# Antibody recognition of 30S ribosomal protein S3

Target, 30S ribosomal protein S3: MDYFIVFVTTVTGLYFHWWLYVRIKRWMDRDLALSLAGQDQARRDYMLERLDEARRQGVKRRDLPRWLERTAADYPAS

Starting antibody Fv, each chain numbered sequentially: VH: QVQLVQSGAEVKKPGASVKVSCKAFGYTFTKSYIHWVRQAPGQGLEWVGWIRPKYGAARYAQKFQGRVTMTRDTSISTAYMELSRLRSDDTAVYYCARSAVDSPGELDSWGQGTMVTVSS VL: DIQMTQSPSSVSASVGDRVTIACQASQYITKFLNWYQQRPGKAPQLLIYAASRLQSGVPSRFSGSGSGTDFTLTINSLQPEDFATYYCQQTYQSPYTFGGGTKLEIK

Folding the sequences together gives this model.
Amino acid sequence: MDYFIVFVTTVTGLYFHWWLYVRIKRWMDRDLALSLAGQDQARRDYMLERLDEARRQGVKRRDLPRWLERTAADYPAS
Amino acid sequence: QVQLVQSGAEVKKPGASVKVSCKAFGYTFTKSYIHWVRQAPGQGLEWVGWIRPKYGAARYAQKFQGRVTMTRDTSISTAYMELSRLRSDDTAVYYCARSAVDSPGELDSWGQGTMVTVSS
Amino acid sequence: DIQMTQSPSSVSASVGDRVTIACQASQYITKFLNWYQQRPGKAPQLLIYAASRLQSGVPSRFSGSGSGTDFTLTINSLQPEDFATYYCQQTYQSPYTFGGGTKLEIK
């Protein structure tokens, strides 16, 4: 009777917390890219576009901060 | 379909400048990057730089910094590369190539190339 | 600047053979590596991006592998139209340098 309900509720809760954790981490990575870009809109767009490229190429999250710093150096603030 | 059409071959003397054009068809010009890559006769490919047509912002390889200028005219979907103070070792085919904004490093469409010959 | 070293500089093979071309980066570039094919007298064409992903329209006999500094392009069951020069390119950091090229000759 209640075994199924407990199982479903537990799995749903774990999935939601995992989903939220992933969203927060992606949001933090976006904030880092924009903080490195500063206020120039062209540079901001470039940094976000490169971040998206890195994610599609499977760059591990631990490698992103260093790579984003190098990417920002490729496009100095005007 | 995506197509990049470049201006015709040029013959220049040392010290002159050349301006190569690259007209884009089949996509929204401002939703891309345009890269320039050159190839000396019998040699490999050399990256020159890119321009972001939406903003006009450009970045160049250090080797060309100070001699190259990349511009664009969004009303006619055309990118330009101007190389000044030409020398004989600038003799090459110059290609324009496009990348999508979500993959700025992937040159998925190339122009036919423009031969620039620098001779005395 | 990141130097890209290709080997071999040329290779001869027969139709149906398996050919492997290597590309080595002078520093860690994760998977920011592209492969291009350039047929004689033509502009280069993108074959593989992100080290291993096939561009649309590229035959499945082409494959790429590698991460970090060592990358390979493999052509299974070589065809006559594969006669070309192949270039790797890193896009990890500017300038986006190319390898020296590998000329593939088909007997």

All structures and effects on binding were computed rather than measured.

## Trial 1

After heavy-chain Y55P/R59P, the binder was predicted to lose affinity relative to the starting design. Heavy-chain Tyr55 had rested against target Gln41, Ala42 and Asp45, hydrogen-bonding to the last, while heavy-chain Arg59 lay along target Tyr75 and Pro76. The variant could not be placed reliably. Proline restricts the backbone and donates no hydrogen bond, so two prolines may have both distorted CDR-H2 and stripped its contacts.

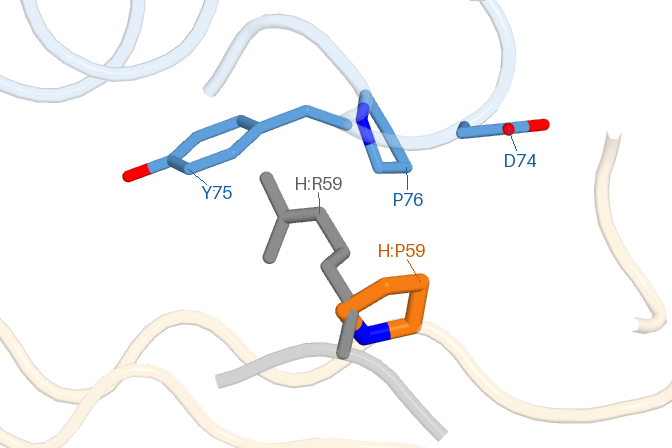
Heavy-chain R59P, with the old side chain gray, the new one orange, and target Asp74, Tyr75 and Pro76 blue. Here and below, any dashes link polar atoms that lie close in one sampled model; a bond that most other predictions lack is treated as absent in the text.

## Trial 2

Here heavy-chain V101H/G105E with light-chain T30K/K31N lowered predicted binding sharply. Heavy-chain Val101 had touched target Glu49, and the heavy-chain Gly105 backbone had bonded to target Glu53; both light-chain residues were peripheral. No dependable pose emerged, but a glutamate introduced beside Glu53 could have been repelled.

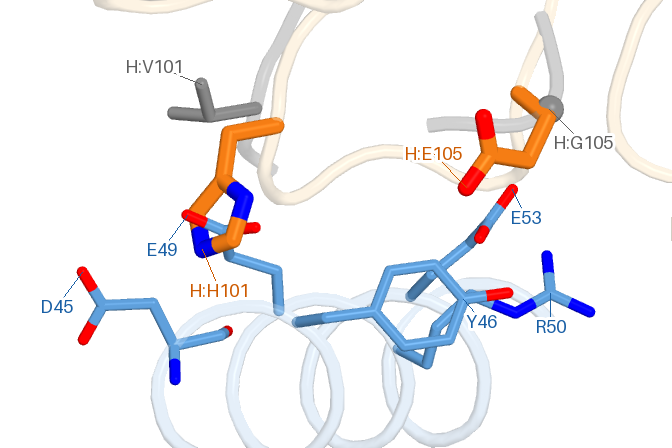
Heavy-chain G105E/V101H, overlaid on the earlier pose, with target Asp45, Tyr46, Glu49, Arg50 and Glu53.

## Trial 3

With heavy-chain A57V/D102E/E106N and light-chain T30L present, the binder's hold was expected to tighten. Larger hydrophobic side chains turned glancing contacts into packing: heavy-chain Val57 against target Tyr75 and Pro76, and light-chain Leu30 against target Val59 and Asp63. Heavy-chain Asn106 removed a negative charge near target Glu53, while heavy-chain Glu102 preserved a backbone hydrogen bond to target Arg56. Better packing and less repulsion may both have contributed. This design became the current lead.

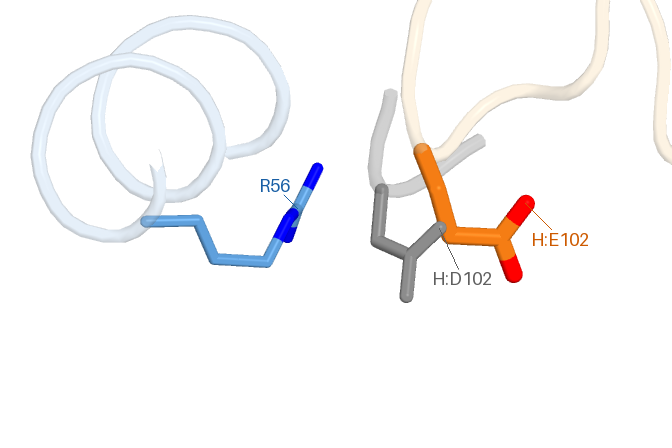
Heavy-chain D102E beside target Arg56.

## Trial 4

For heavy-chain R52S/E102A/S103E with light-chain R53N, computed affinity was greatly diminished versus the current lead. Heavy-chain Ser52 lost arginine's salt bridge to target Glu49 and most contact with target Tyr75. Light-chain Asn53 gave up a hydrogen bond to the target Arg56 backbone. Heavy-chain Ala102 kept its backbone bond and Glu103 gained a salt bridge, both to target Arg56, but this apparently did not offset the losses.

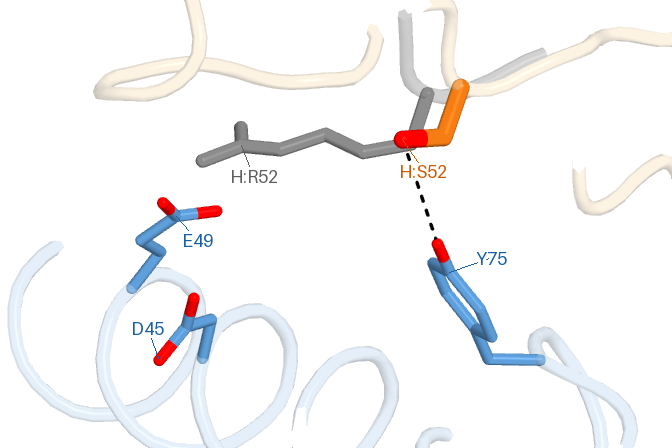
Heavy-chain R52S with target Asp45, Glu49 and Tyr75.

## Trial 5

Modelled affinity following heavy-chain R52N/G105T and light-chain Y92E/S94R decreased steeply from that of the current lead. Besides replacing heavy-chain Arg52 and a glycine without steady contacts, these changes removed light-chain Tyr92 from target Trp67 and Arg70 and put a long arginine where light-chain Ser94 had met target Asp74. Lost aromatic packing or crowding was plausible, but without a trustworthy pose the cause remained open.

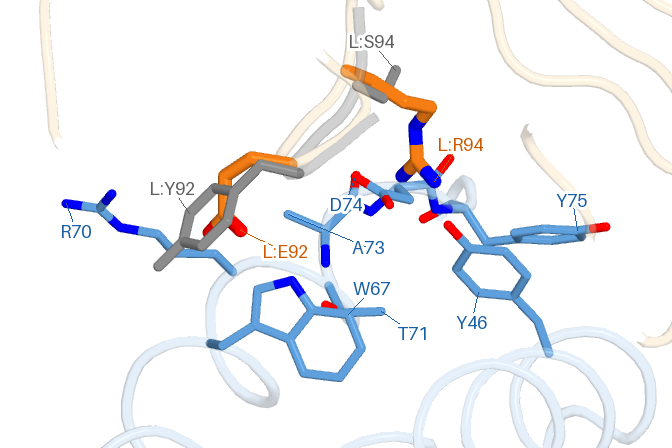
Light-chain Y92E/S94R, overlaid on the earlier pose, with target Tyr46, Trp67, Arg70, Thr71, Ala73, Asp74 and Tyr75.

## Trial 6

Heavy-chain W50R with light-chain Y96F had essentially no effect on predicted binding. Heavy-chain Trp50 had lain against target Tyr46 and Tyr75; arginine kept the first contact and bonded to the target Asp74 backbone. Light-chain Phe96, lacking a hydroxyl, lost hydrogen bonds to target Tyr46 and Asp74, while light-chain Gln93 gained one to target Arg70. Gains and losses seemed to balance, and neither change was kept.

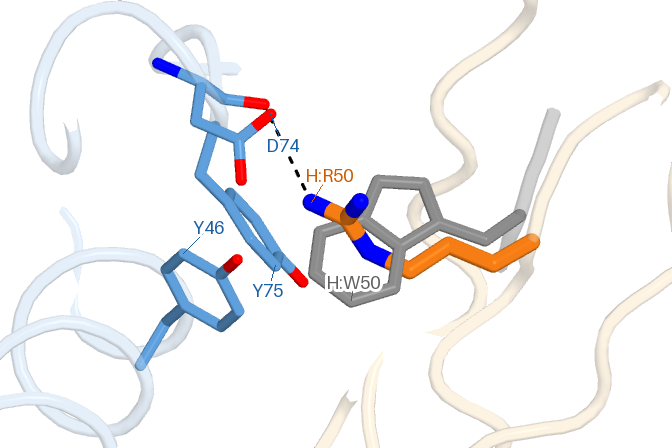
Heavy-chain W50R with target Tyr46, Asp74 and Tyr75.

## Trial 7

After heavy-chain R52Q/Y55H/E102N, the binder showed a predicted loss in affinity relative to the current lead. In the heavy chain, Gln52 exchanged the salt bridge with target Glu49 for hydrogen bonds to target Tyr75 and the Ala42 backbone. Heavy-chain His55 retained tyrosine's hydrogen bond to target Asp45 with less packing, and heavy-chain Asn102 maintained the backbone bond to target Arg56. These contacts did not single out a cause.

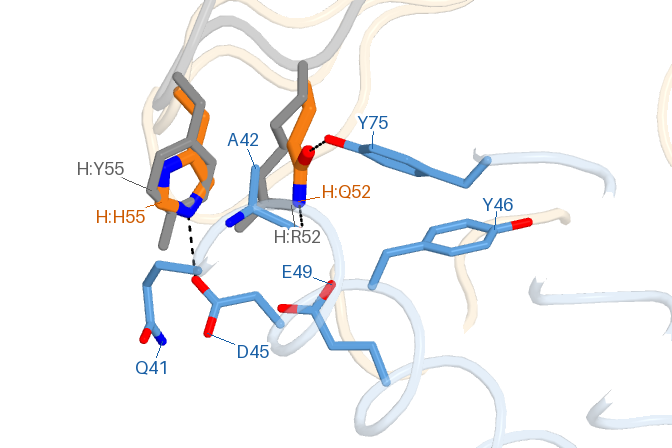
Heavy-chain Y55H/R52Q with target Gln41, Ala42, Asp45, Tyr46, Glu49 and Tyr75.

## Trial 8

Here heavy-chain R52Y/E102Q lowered computed binding greatly. A rigid ring replaced the flexible arginine that had reached target Glu49 and Tyr75, and an amide replaced the acid near target Arg56. Altered shape or charge could have mattered, but the complex was too uncertain to tell.

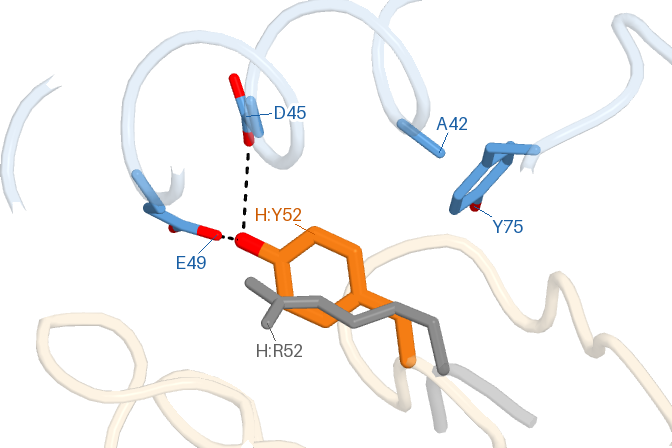
Heavy-chain R52Y with target Ala42, Asp45, Glu49 and Tyr75.

## Trial 9

With heavy-chain Y55L and light-chain Y92Q/Y96H present, the binder's hold was expected to loosen considerably. Each change removed an interface tyrosine: heavy-chain Tyr55 from target Asp45, light-chain Tyr92 from target Trp67 and Arg70, and light-chain Tyr96 from target Tyr46 and Asp74. Tyrosine combines a broad packing face with a hydrogen-bonding tip, which the replacements may have matched poorly. Their own contacts could not be established.

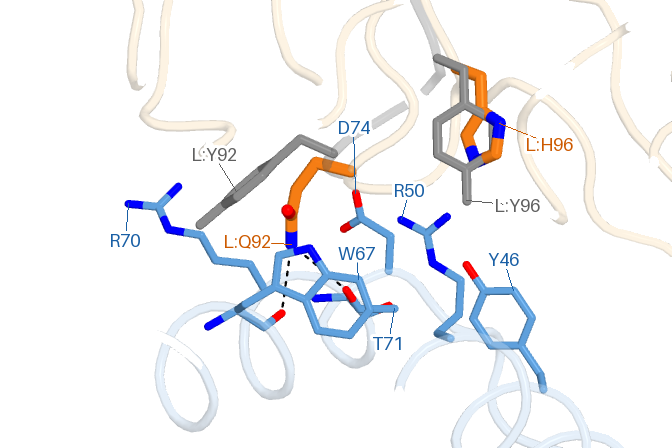
Light-chain Y92Q/Y96H with target Tyr46, Arg50, Trp67, Arg70, Thr71 and Asp74.

## Trial 10

For heavy-chain Y33M/R59W, predicted affinity was much diminished versus the current lead. Heavy-chain Tyr33 had packed against target Tyr46 and Tyr75 and bonded to Glu49, while heavy-chain Arg59 had bonded to the target backbone at Ala73 and Asp74. The variant had no convincing placement. Methionine lacks the ring and hydroxyl, and tryptophan lacks arginine's multiple donors, so either could have been costly.

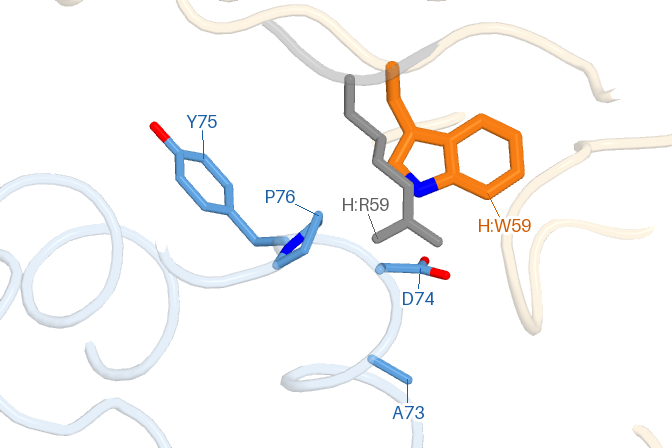
Heavy-chain R59W with target Ala73, Asp74, Tyr75 and Pro76.

## Trial 11

Modelled affinity following heavy-chain R52Y/S103G and light-chain Q93H decreased relative to the current lead. Heavy-chain Tyr52 engaged target Ala42 and Asp45 instead of Glu49 and Tyr75, and light-chain His93 packed more closely against target Arg70 and Asp74. Heavy-chain Gly103 stayed marginal, like the serine before it, but may have made its loop more flexible. The contacts alone did not explain the decline.

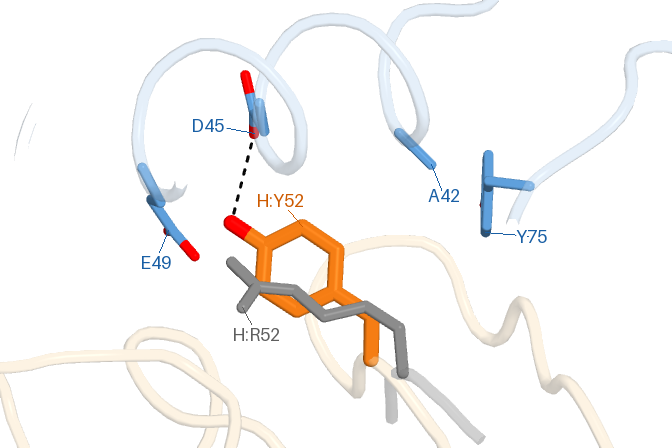
Heavy-chain R52Y beside target Ala42, Asp45, Glu49 and Tyr75.

## Trial 12

Heavy-chain R52Q/Y55H with light-chain K31N improved predicted binding, and all three changes entered the current lead. Light-chain Lys31 had only grazed target Gln57; the shorter asparagine packed against it and hydrogen-bonded to both its side chain and backbone. Heavy-chain Gln52 touched target Ala42 and bonded to Tyr75, while heavy-chain His55 kept the bond to target Asp45.

The same heavy-chain pair had appeared in trial 7, so the difference lay in adding light-chain Asn31, retaining heavy-chain Glu102, or both. The salt bridge to target Glu49 was evidently dispensable in this setting.

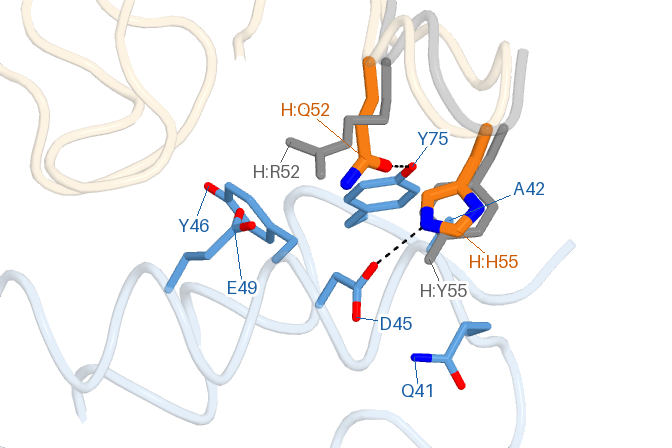
Heavy-chain Y55H/R52Q beside target Gln41, Ala42, Asp45, Tyr46, Glu49 and Tyr75.

## Trial 13

After heavy-chain G105T and light-chain Q93S, the binder showed a predicted gain in affinity over the current lead and replaced it. Both positions had made only faint contact. Heavy-chain Thr105 now hydrogen-bonded to target Arg50 and Glu53, and light-chain Ser93 bonded to and packed against target Arg70. A hydroxyl can accept a hydrogen bond from arginine and donate one to a carboxylate, which probably suited these charged surroundings. The two contributions were not separated.

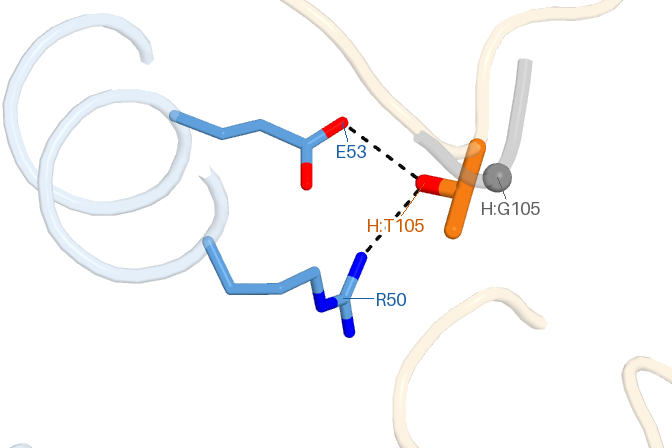
Heavy-chain G105T with target Arg50 and Glu53.

## Trial 14

Here heavy-chain V57G/V101P/E102S with light-chain N31K lowered computed binding. Heavy-chain Gly57 lost valine's packing against target Ala42, Tyr75 and Ser78, heavy-chain Pro101 scarcely reached target Glu49, and light-chain Lys31 surrendered the bonds to target Gln57. Heavy-chain Ser102 kept the backbone bond to target Arg56. The binder also shifted, and heavy-chain Tyr33 lost its packing with target Tyr46 and its bond to Glu49, suggesting that some of the replaced residues had helped position it.

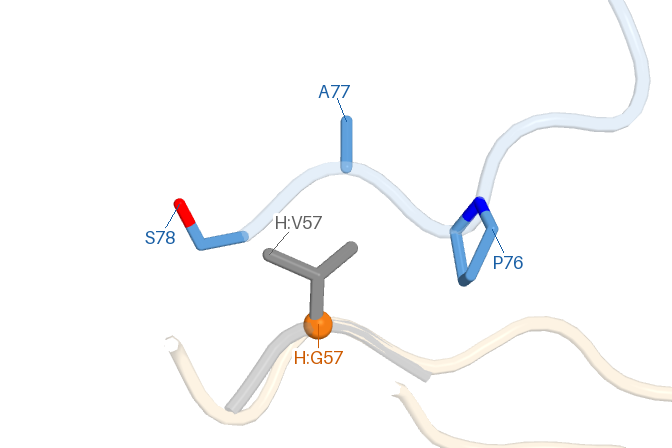
Heavy-chain V57G, with the old binder overlaid on the new pose, near target Pro76, Ala77 and Ser78.

## Trial 15

With heavy-chain K54S/H55F and light-chain N31H/Y92F present, the binder's hold was expected to loosen markedly. Target Asp45 lost both its salt bridge to heavy-chain Lys54 and its hydrogen bond to heavy-chain His55, facing a nonpolar ring instead. Light-chain His31 merely brushed target Gln57, whereas light-chain Phe92 retained backbone bonds to target Arg50 and Trp67 and packed against Trp67 and Arg70. Added packing apparently could not replace the polar partners.

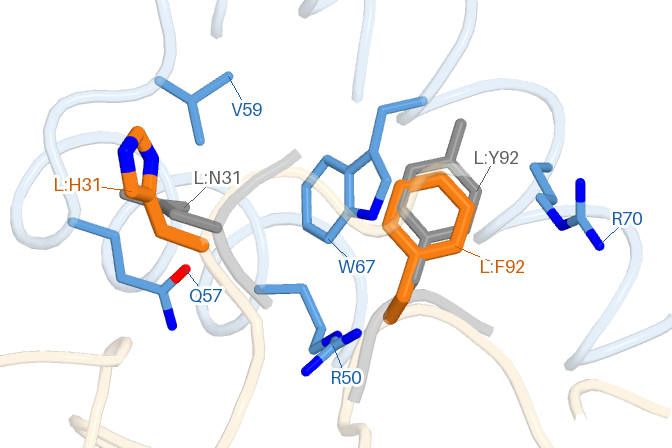
Light-chain Y92F/N31H with target Arg50, Gln57, Val59, Trp67 and Arg70.

## The resulting design

The best design came from trial 13 and was predicted to bind far better than the start, with a confidently modelled interface. It carried heavy-chain R52Q/Y55H/A57V/D102E/G105T/E106N and light-chain T30L/K31N/Q93S.

Final sequence: VH: QVQLVQSGAEVKKPGASVKVSCKAFGYTFTKSYIHWVRQAPGQGLEWVGWIQPKHGVARYAQKFQGRVTMTRDTSISTAYMELSRLRSDDTAVYYCARSAVESPTNLDSWGQGTMVTVSS VL: DIQMTQSPSSVSASVGDRVTIACQASQYILNFLNWYQQRPGKAPQLLIYAASRLQSGVPSRFSGSGSGTDFTLTINSLQPEDFATYYCQQTYSSPYTFGGGTKLEIK

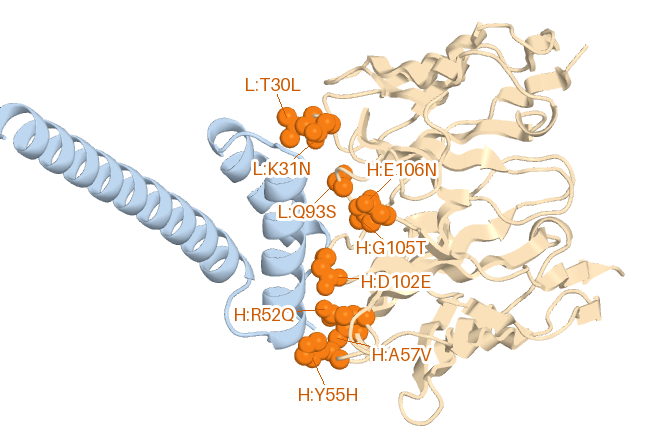
The whole final complex, with the target pale blue, the binder pale orange and side chains that differ from the start as orange spheres.

## What the predictions favored

Because changes always came in groups, preferences at single positions remained inferences. The predictions favored aromatic and hydrophobic cover for the target's rings: heavy-chain Tyr33, Trp50 and Val57 around target Tyr46 and Tyr75, and light-chain Phe32 and Tyr92 against target Trp67. Heavy-chain Arg59 added a long, hydrogen-bonding side chain along target Tyr75 and Pro76.

Around this packing, they favored matched polar partners. In the heavy chain, these were a cation at 54 and a hydrogen-bonding ring at 55 for target Asp45, glutamine or arginine at 52, threonine at 105 for target Arg50 and Glu53, and a neutral residue at 106. In the light chain, they were a short amide at 31 for target Gln57 and serines at 93 and 94 for target Arg70 and Asp74.

The predictions disfavored combinations that introduced prolines into contact loops, removed several interface tyrosines, placed an acid at heavy-chain 105 or left target Asp45 without a polar partner.